# A nanobody against a bacterial cyclic nucleotide-binding domain

The target is a bacterial protein containing a cyclic nucleotide-binding domain, and the binder is a nanobody (VHH).

Target: MTPSEKIFSLKGILPFNRLRDSELILIAEITKYRSYAPGEKITSAGRILPKLYITIDGELTAEGPENGEKFPVPQVFGVESLLMDHPIIHSLSASEPGGANCLLINKGHFFTIMYECPELVIGFAETINYSPRIFFQILE

Starting nanobody: EVQLVESGGGQVETGGSLRLSCQASGSIAGFDAFAWFRQRPGKEREFVATIEDDDDEKTYGSSVKGRFTISRDNAKSTVYLQMNSLKPEDTAVYYCYATNEEGKSWGQGTQVTVSS

This is the structural model for those sequences.
């Protein structure tokens, strides 16, 4: 995936759609494109997510370990785990039959872009419009 | 374009072991992830294992966890699947999968048959 294709995709995604082109160039440089095949398991339940997952095509699915209950996964996913080290309570997979194409930001780069682009702190908080307990184990 | 060629398949008795190899025609250092999938008779293709490049993170399907191990050798441009404690249910065609920034590739598959 070319840098120009990454920027074009990011312009359609909250919170990146609010950034200037110079900021999007920075984000495109640190993102890694990953194509997940249909049914490919991304992480097991109980793990701390190592990356921010930005779905640009297809879908991710979270599946509960006990009853197989499935939950829609937000387009920008993993903010809570990266900030708070809260483990995911579901397994995470690429949906069938289409799989998923993602842009990935590792933990170090995630904190770097918030430092370089402070408006992303508020923007990432806006992507969490669900109860964190749906996906993450809250450690007290 | 990179070609992936699986080998190491064959017939083995229940409880036995096999090691599958996936040879890339170019350097595997340019790939971000490798995975194994399998297709059992009359079933859809299912996930077996993935190894990520940047942290060597490994992920397994629930039916093979604890029995199968994925690994890679960049010097040999090869990805492996060590299959231990084999069961008749592991009989399938096993496919190698690789992906990077530019695209994805599938191998042609290798047959594994586990006899009673």
């Amino acid at each position: 995936m070319t840098p120009s294709e990454k920027i074009f995709s990011l312009k359609g995604i909250l919170p990146f759609n609010r950034l200037r082109d110079s900021e999007l160039i920075l984000i495109a440089e640190i993102t890694k494109y990953r194509s997940y095949a249909p049914g490919e398991k991304i992480t097991s339940a109980g793990r701390i997510l190592p990356k921010l997952y930005i779905t640009i095509d297809g879908e991710l699915t979270a599946e509960g370990p006990e009853n197989g209950e499935k939950f829609p996964v937000p387009q920008v996913f993993g903010v809570e785990s990266l900030l708070m080290d809260h483990p995911i309570i579901h397994s995470l997979s690429a949906s069938e039959p289409g799989g998923a194409n993602c842009l990935l930001i590792n933990k170090g780069h995630f904190f770097t872009i918030m430092y370089e682009c402070p408006e992303l702190v508020i923007g990432f908080a806006e992507t969490i419009n669900y109860s964190p307990r749906i996906f993450f184990q809250i450690l007290e | 374009e990179v070609q992936l060629v699986e080998s190491g398949g064959g017939q083995v008795e229940t409880g036995g072991s096999l090691r599958l190899s996936c040879q890339a025609s170019g350097s595997i250092a340019g790939f971000d992830a490798f995975a194994w999938f399998r297709q059992r008779p009359g079933k859809e293709r299912e996930f077996v294992a993935t190894i990520e490049d940047d942290d060597d993170e490994k992920t397994y399907g629930s039916s093979v966890k604890g029995r199968f191990t994925i690994s890679r050798d960049n010097a040999k441009s090869t990805v492996y699947l060590q299959m231990n404690s084999l069961k008749p249910e592991d009989t399938a065609v096993y496919y190698c999968y690789a992906t990077n920034e530019e695209g994805k590739s599938w191998g042609q598959g290798t047959q594994v048959t586990v006899s009673s």

The site runs along the target's K32–S35 strand and the following A37–R47 loop region, with M1, K6, T31 and K51 nearby. Numbering is sequential along each chain and follows no antibody scheme. Every structure and outcome here comes from prediction, and none has been measured. Each trial starts from the baseline, the best design so far.

## CDR2 and CDR3 along the strand and loop

The first trial makes the replacement T50I in CDR2, and predicted affinity is far lower. The binder's T50 hydrogen-bonds to target E40, whereas the variant finds no reliable pose. Isoleucine keeps the branched shape but lacks the hydroxyl, probably leaving the carboxylate beside a nonpolar group.

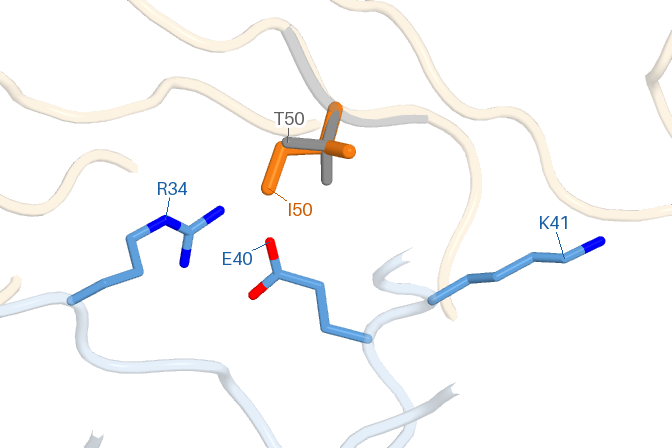
T50I laid onto the baseline pose near target R34, E40 and K41, with the old side chain gray, the new one orange and target residues blue. In every panel, a dashed line is a polar contact in that particular model; the text follows the consensus of the predictions, so the two can differ.

With E101Y in CDR3, the modelled interaction gets much weaker. E101 forms a salt bridge with target K6, packs against Y33 and hydrogen-bonds to the backbones of M1 and Y33. Tyrosine adds bulk and removes the charge, and either could explain why the complex becomes uncertain.

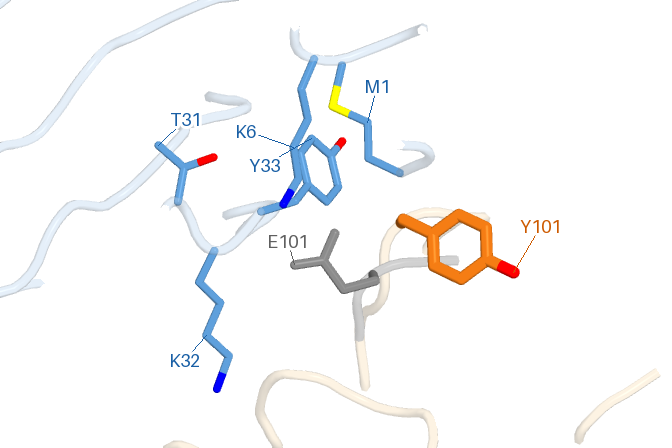
E101Y beside target M1, K6 and T31–Y33.

K104I, also in CDR3, ranks lower. The lysine only grazes target S35, while isoleucine packs against S35 and A37. The binder's Y97, however, trades its hydrogen bond to the S35 backbone for bonding and packing with E40. The added packing seems not to repay that rearrangement.

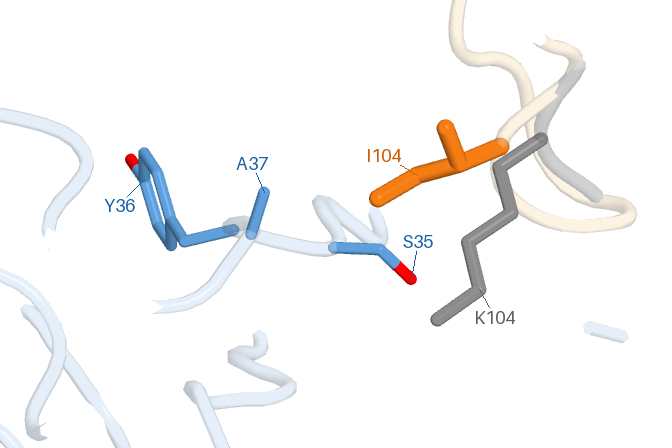
K104I with target S35, Y36 and A37.

The Y97W variant is predicted to bind far more weakly. This CDR3 tyrosine rests on target A37 and hydrogen-bonds to the S35 backbone. Tryptophan gives no dependable pose, perhaps because its larger ring system fits poorly and lacks the hydroxyl.

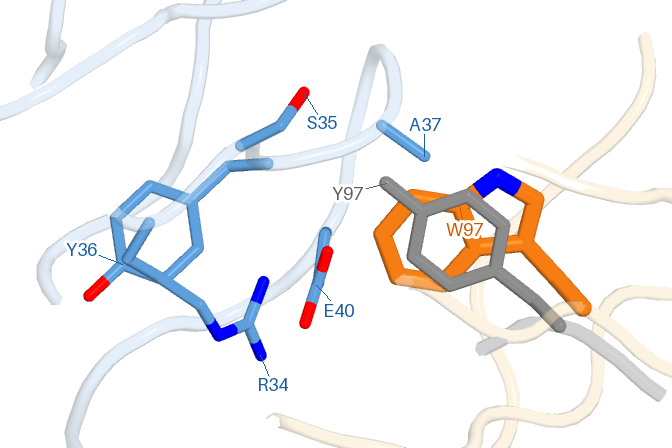
Y97W near target R34–A37 and E40.

The next trial pairs E101R with E102R and ranks far lower, with no convincing placement. E102 only brushes target M1, but E101 pairs with K6, so repulsion between R101 and that lysine is a likely cause. The two replacements are not separated.

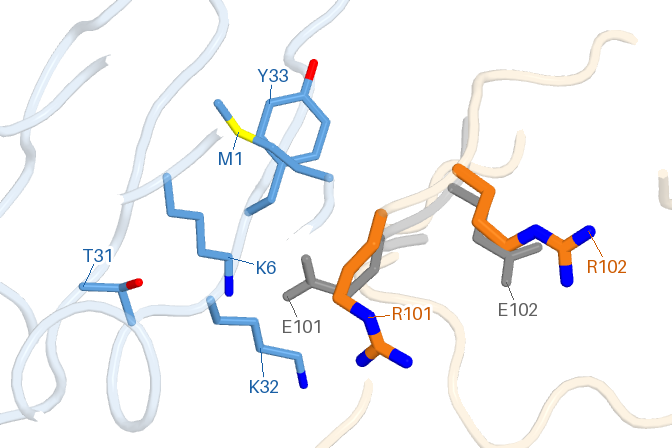
E101R and E102R laid onto the baseline pose, with target M1, K6 and T31–Y33.

## CDR1 and the surroundings of target R34

Combining D32S in CDR1 with E52D in CDR2 lowers predicted affinity. The binder's D32 packs and forms a salt bridge with target K32, while serine merely skims Y33 and R34. The shorter D52 keeps the salt bridge to R34 and no longer lies close to the like-charged E40. The lost K32 contact may matter, but either replacement could be responsible.

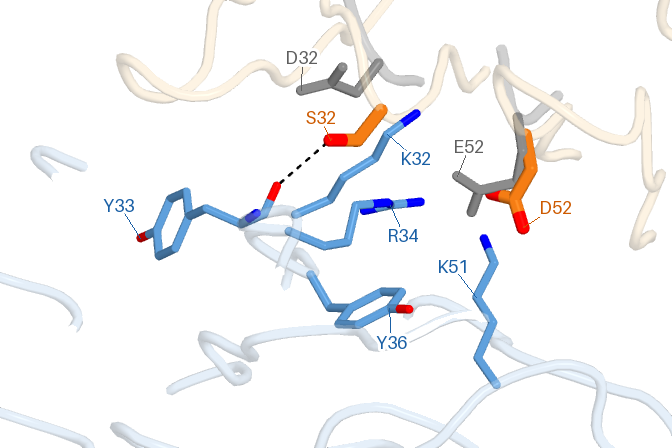
D32S and E52D with target K32, Y33, R34, Y36 and K51.

T99A in CDR3 makes the modelled interaction much weaker. Threonine packs against target R34, and with alanine the pose is no longer well defined. A lone methyl group is probably too small to support the arginine.

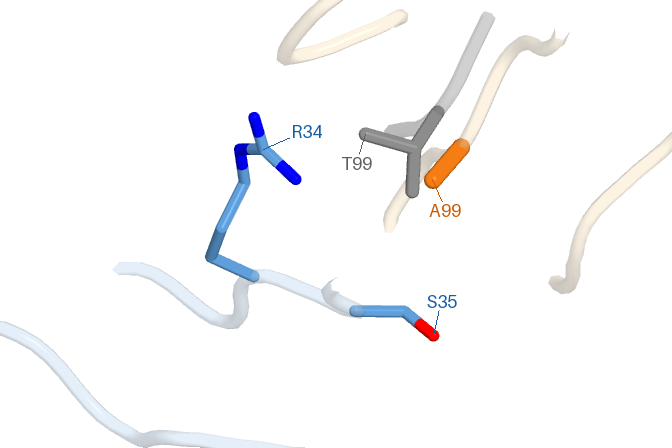
T99A beside target R34 and S35.

Next door, N100T ranks far lower and leaves the pose unresolved. N100 hardly reaches target Y33, so contacts do not explain this. Asparagine may allow a CDR3 backbone shape that the branched threonine resists.

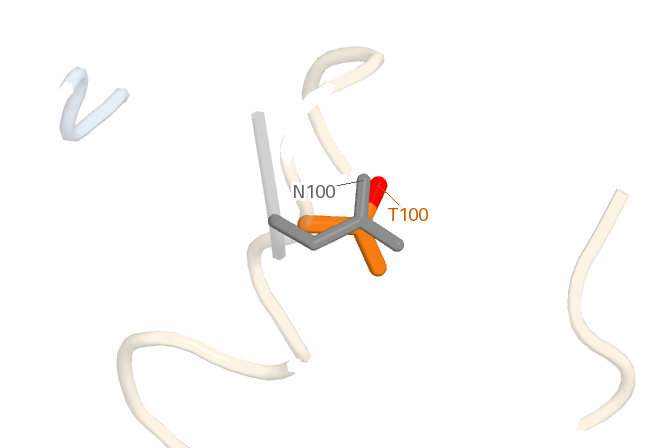
N100T, with no target residue close enough to draw.

With F34Y in CDR1, predicted affinity is higher, and this becomes the baseline. Neither ring makes steady contact with the target, and the salt bridge from binder D32 to target K32 actually disappears. The contacts offer no explanation, though the hydroxyl might help organize the nanobody's own loops.

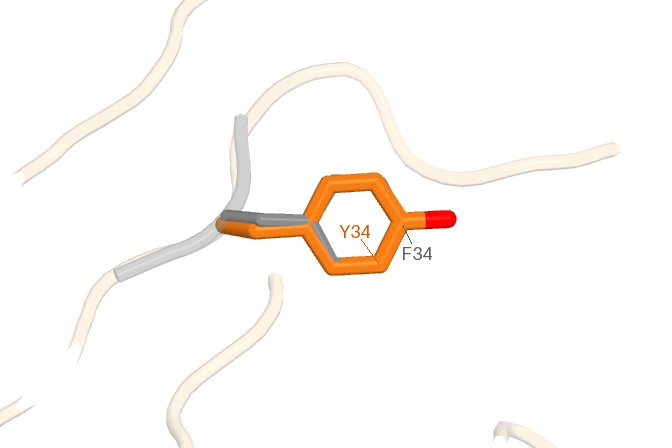
F34Y, with no target residue near enough to be shown.

T99H is predicted to bind much more weakly. Where threonine packs only on target R34, histidine packs along Y33, R34 and S35 and hydrogen-bonds to the S35 backbone. More contact is not necessarily a better fit. Together with alanine, this suggests a position that is particular about size and shape.

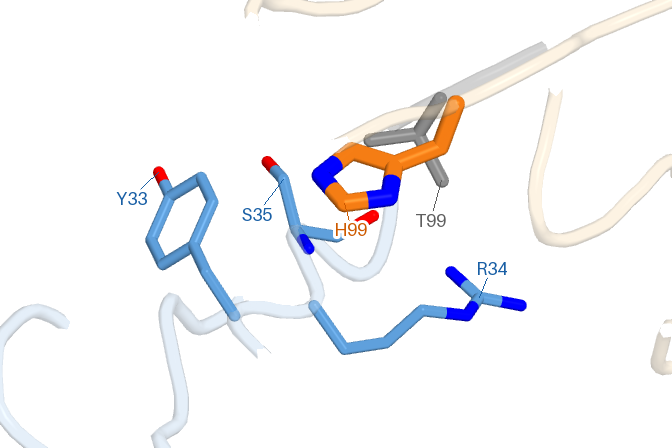
T99H against target Y33, R34 and S35.

## The T43–R47 loop and the CDR3 flank

E57Y in CDR2 together with K104R leaves the ranking about level, so the baseline stays. Tyrosine gives up the glutamate's salt bridge to target R47, but packs on T43 and R47 and hydrogen-bonds to T43 and the S44 backbone. R104 hydrogen-bonds to S35, where lysine was packing. Elsewhere, binder D55 takes over the pairing with R47, binder F47 packs on target G39, and the D32 bridge returns.

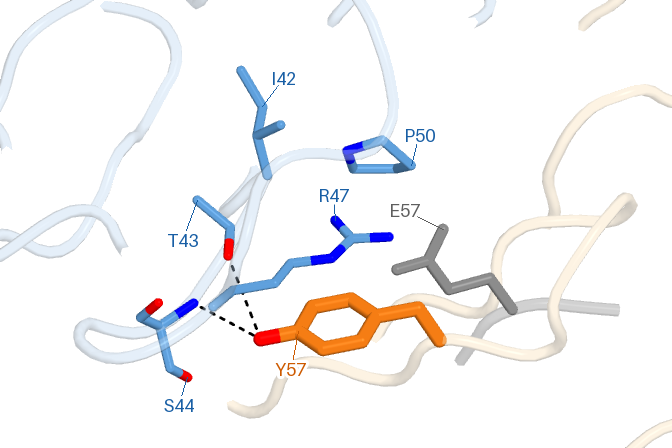
E57Y with target I42–S44, R47 and P50.

On its own, E57Y also leaves predicted affinity essentially unchanged and is not adopted here. The same tyrosine contacts and neighbouring adjustments appear, so K104R evidently adds little. The ring's packing and hydrogen bonds seem to roughly balance the loss of the glutamate.

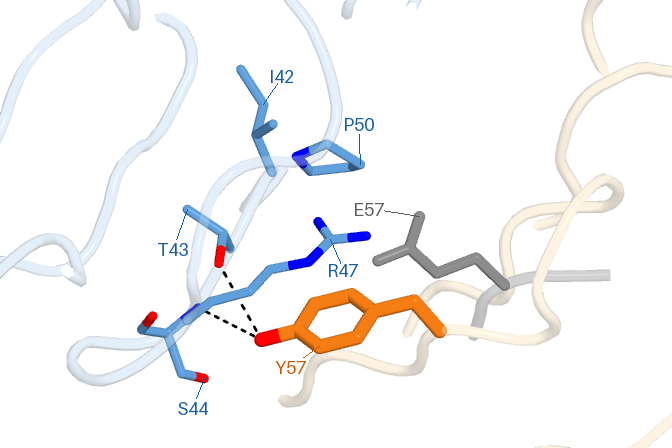
E57Y alone, beside target I42–S44, R47 and P50.

The pair Y97N and E101F ranks far lower, with no trustworthy pose. Asparagine removes the ring that packs on target A37 and the hydroxyl available to S35. Phenylalanine cannot pair with K6. Both positions have already proved sensitive, and this trial cannot divide the blame.

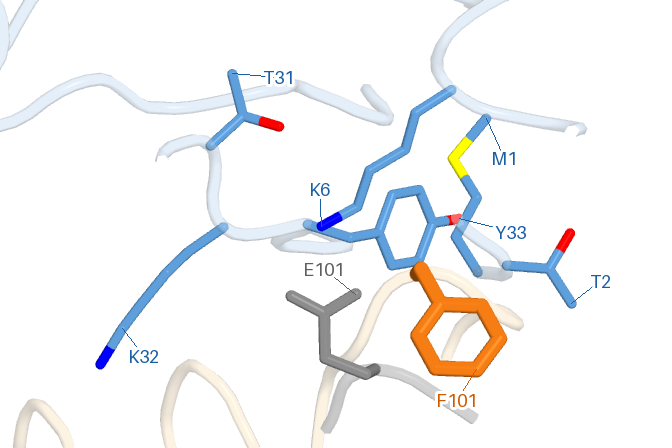
E101F laid onto the baseline pose, with target M1, T2, K6 and T31–Y33.

When G30D in CDR1 accompanies E57Y, the modelled interaction gets stronger, and both enter the baseline. Y57 makes the same contacts as before, with the same gains nearby, while binder Y60 loses a backbone hydrogen bond to target K41. Since E57Y alone is neutral, G30D appears to make the difference, at least alongside the tyrosine. Neither glycine nor aspartate steadily touches the target, so the effect may come from a stiffer loop or longer-range attraction to the basic site.

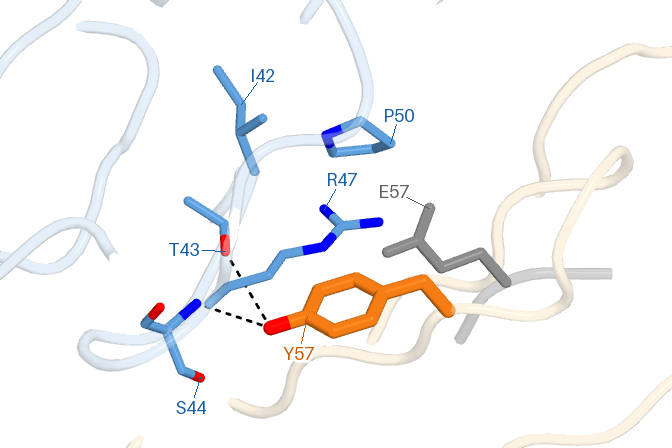
E57Y in the variant that also carries G30D, with target I42–S44, R47 and P50.

## CDR2 and CDR3 facing the target's basic side chains

The variant with D54E in CDR2 and T99V is predicted to bind more tightly, and both replacements are carried forward. The longer E54 keeps the salt bridge to target K51. Valine keeps the packing on R34, with threonine's shape but a methyl in place of the hydroxyl, which may suit the arginine's aliphatic stem. Binder Y60 regains its bond to K41, while Y97 loses its S35 backbone bond and A37 packing, and E101 loses its bond to M1. Neither replacement can be credited separately.

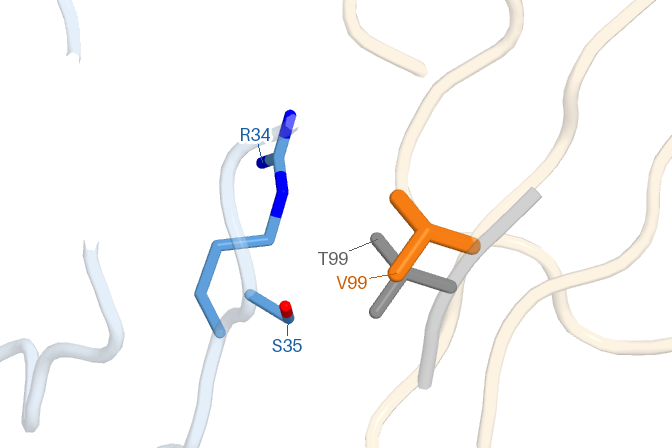
T99V next to target R34 and S35.

Y57R with Y97A lowers predicted affinity sharply, and no clear pose emerges. Arginine replaces the ring lying on target T43 and R47, and would bring positive charge next to R47. Y97 now touches the target only lightly, but alanine could leave a gap that unsettles CDR3.

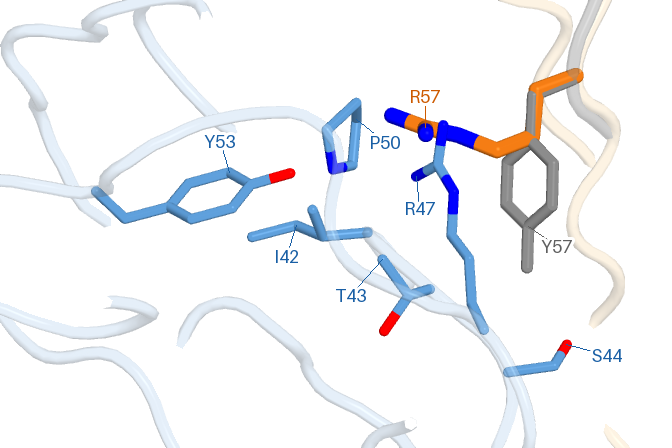
Y57R laid onto the baseline pose, with target I42–S44, R47, P50 and Y53.

With E52R and D55N, both in CDR2, the modelled interaction becomes far weaker and the placement uncertain. E52 pairs with target R34, and D55 with R47. Reversing one charge and neutralizing the other removes the basis for these salt bridges, which probably outweighs any attraction between R52 and target E40.

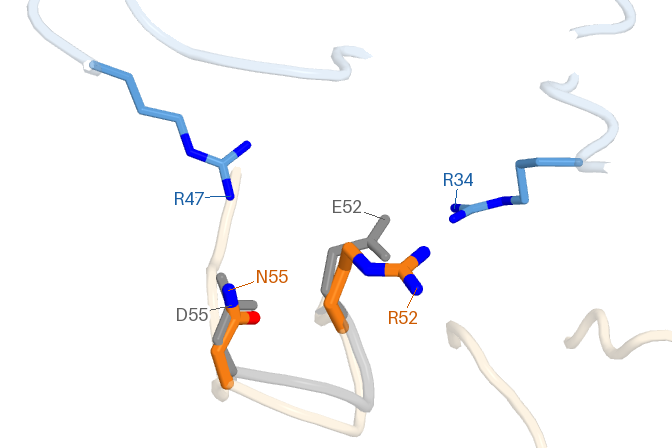
E52R and D55N laid onto the baseline pose, facing target R34 and R47.

## The whole interface

The best design carries G30D, F34Y, D54E, E57Y and T99V. It ranks far higher than the starting nanobody, and its interface is predicted with confidence.

Final nanobody: EVQLVESGGGQVETGGSLRLSCQASGSIADFDAYAWFRQRPGKEREFVATIEDEDDYKTYGSSVKGRFTISRDNAKSTVYLQMNSLKPEDTAVYYCYAVNEEGKSWGQGTQVTVSS

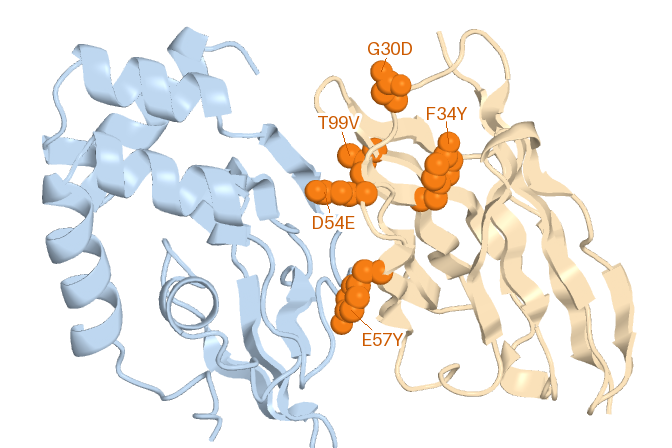
The final complex, with the target pale blue, the binder pale orange and side chains that differ from the start as orange spheres.

The predictions favor a binder that meets this basic surface with acids: E101 for target K6, E52 for R34, D55 for R47, E54 for K51 and D32 for K32, although that last bridge comes and goes. Binder position 99 does best with a small branched side chain, valine or threonine, against R34. Tyrosine at 57 suits the T43–R47 loop about as well as glutamate does. The binder's F37, F47, T59 and Y60 cover the target's A37–T43 stretch, and a basic residue at 104 can hydrogen-bond to S35.

The models also favor Y34 and D30, and keeping T50, Y97 and N100, although none makes substantial target contact in the final complex. They argue against aromatic rings at 101, alanine or histidine at 99 and isoleucine at 50 or 104. Arginine facing the target's basic residues is also best avoided, though it is tried only in paired replacements.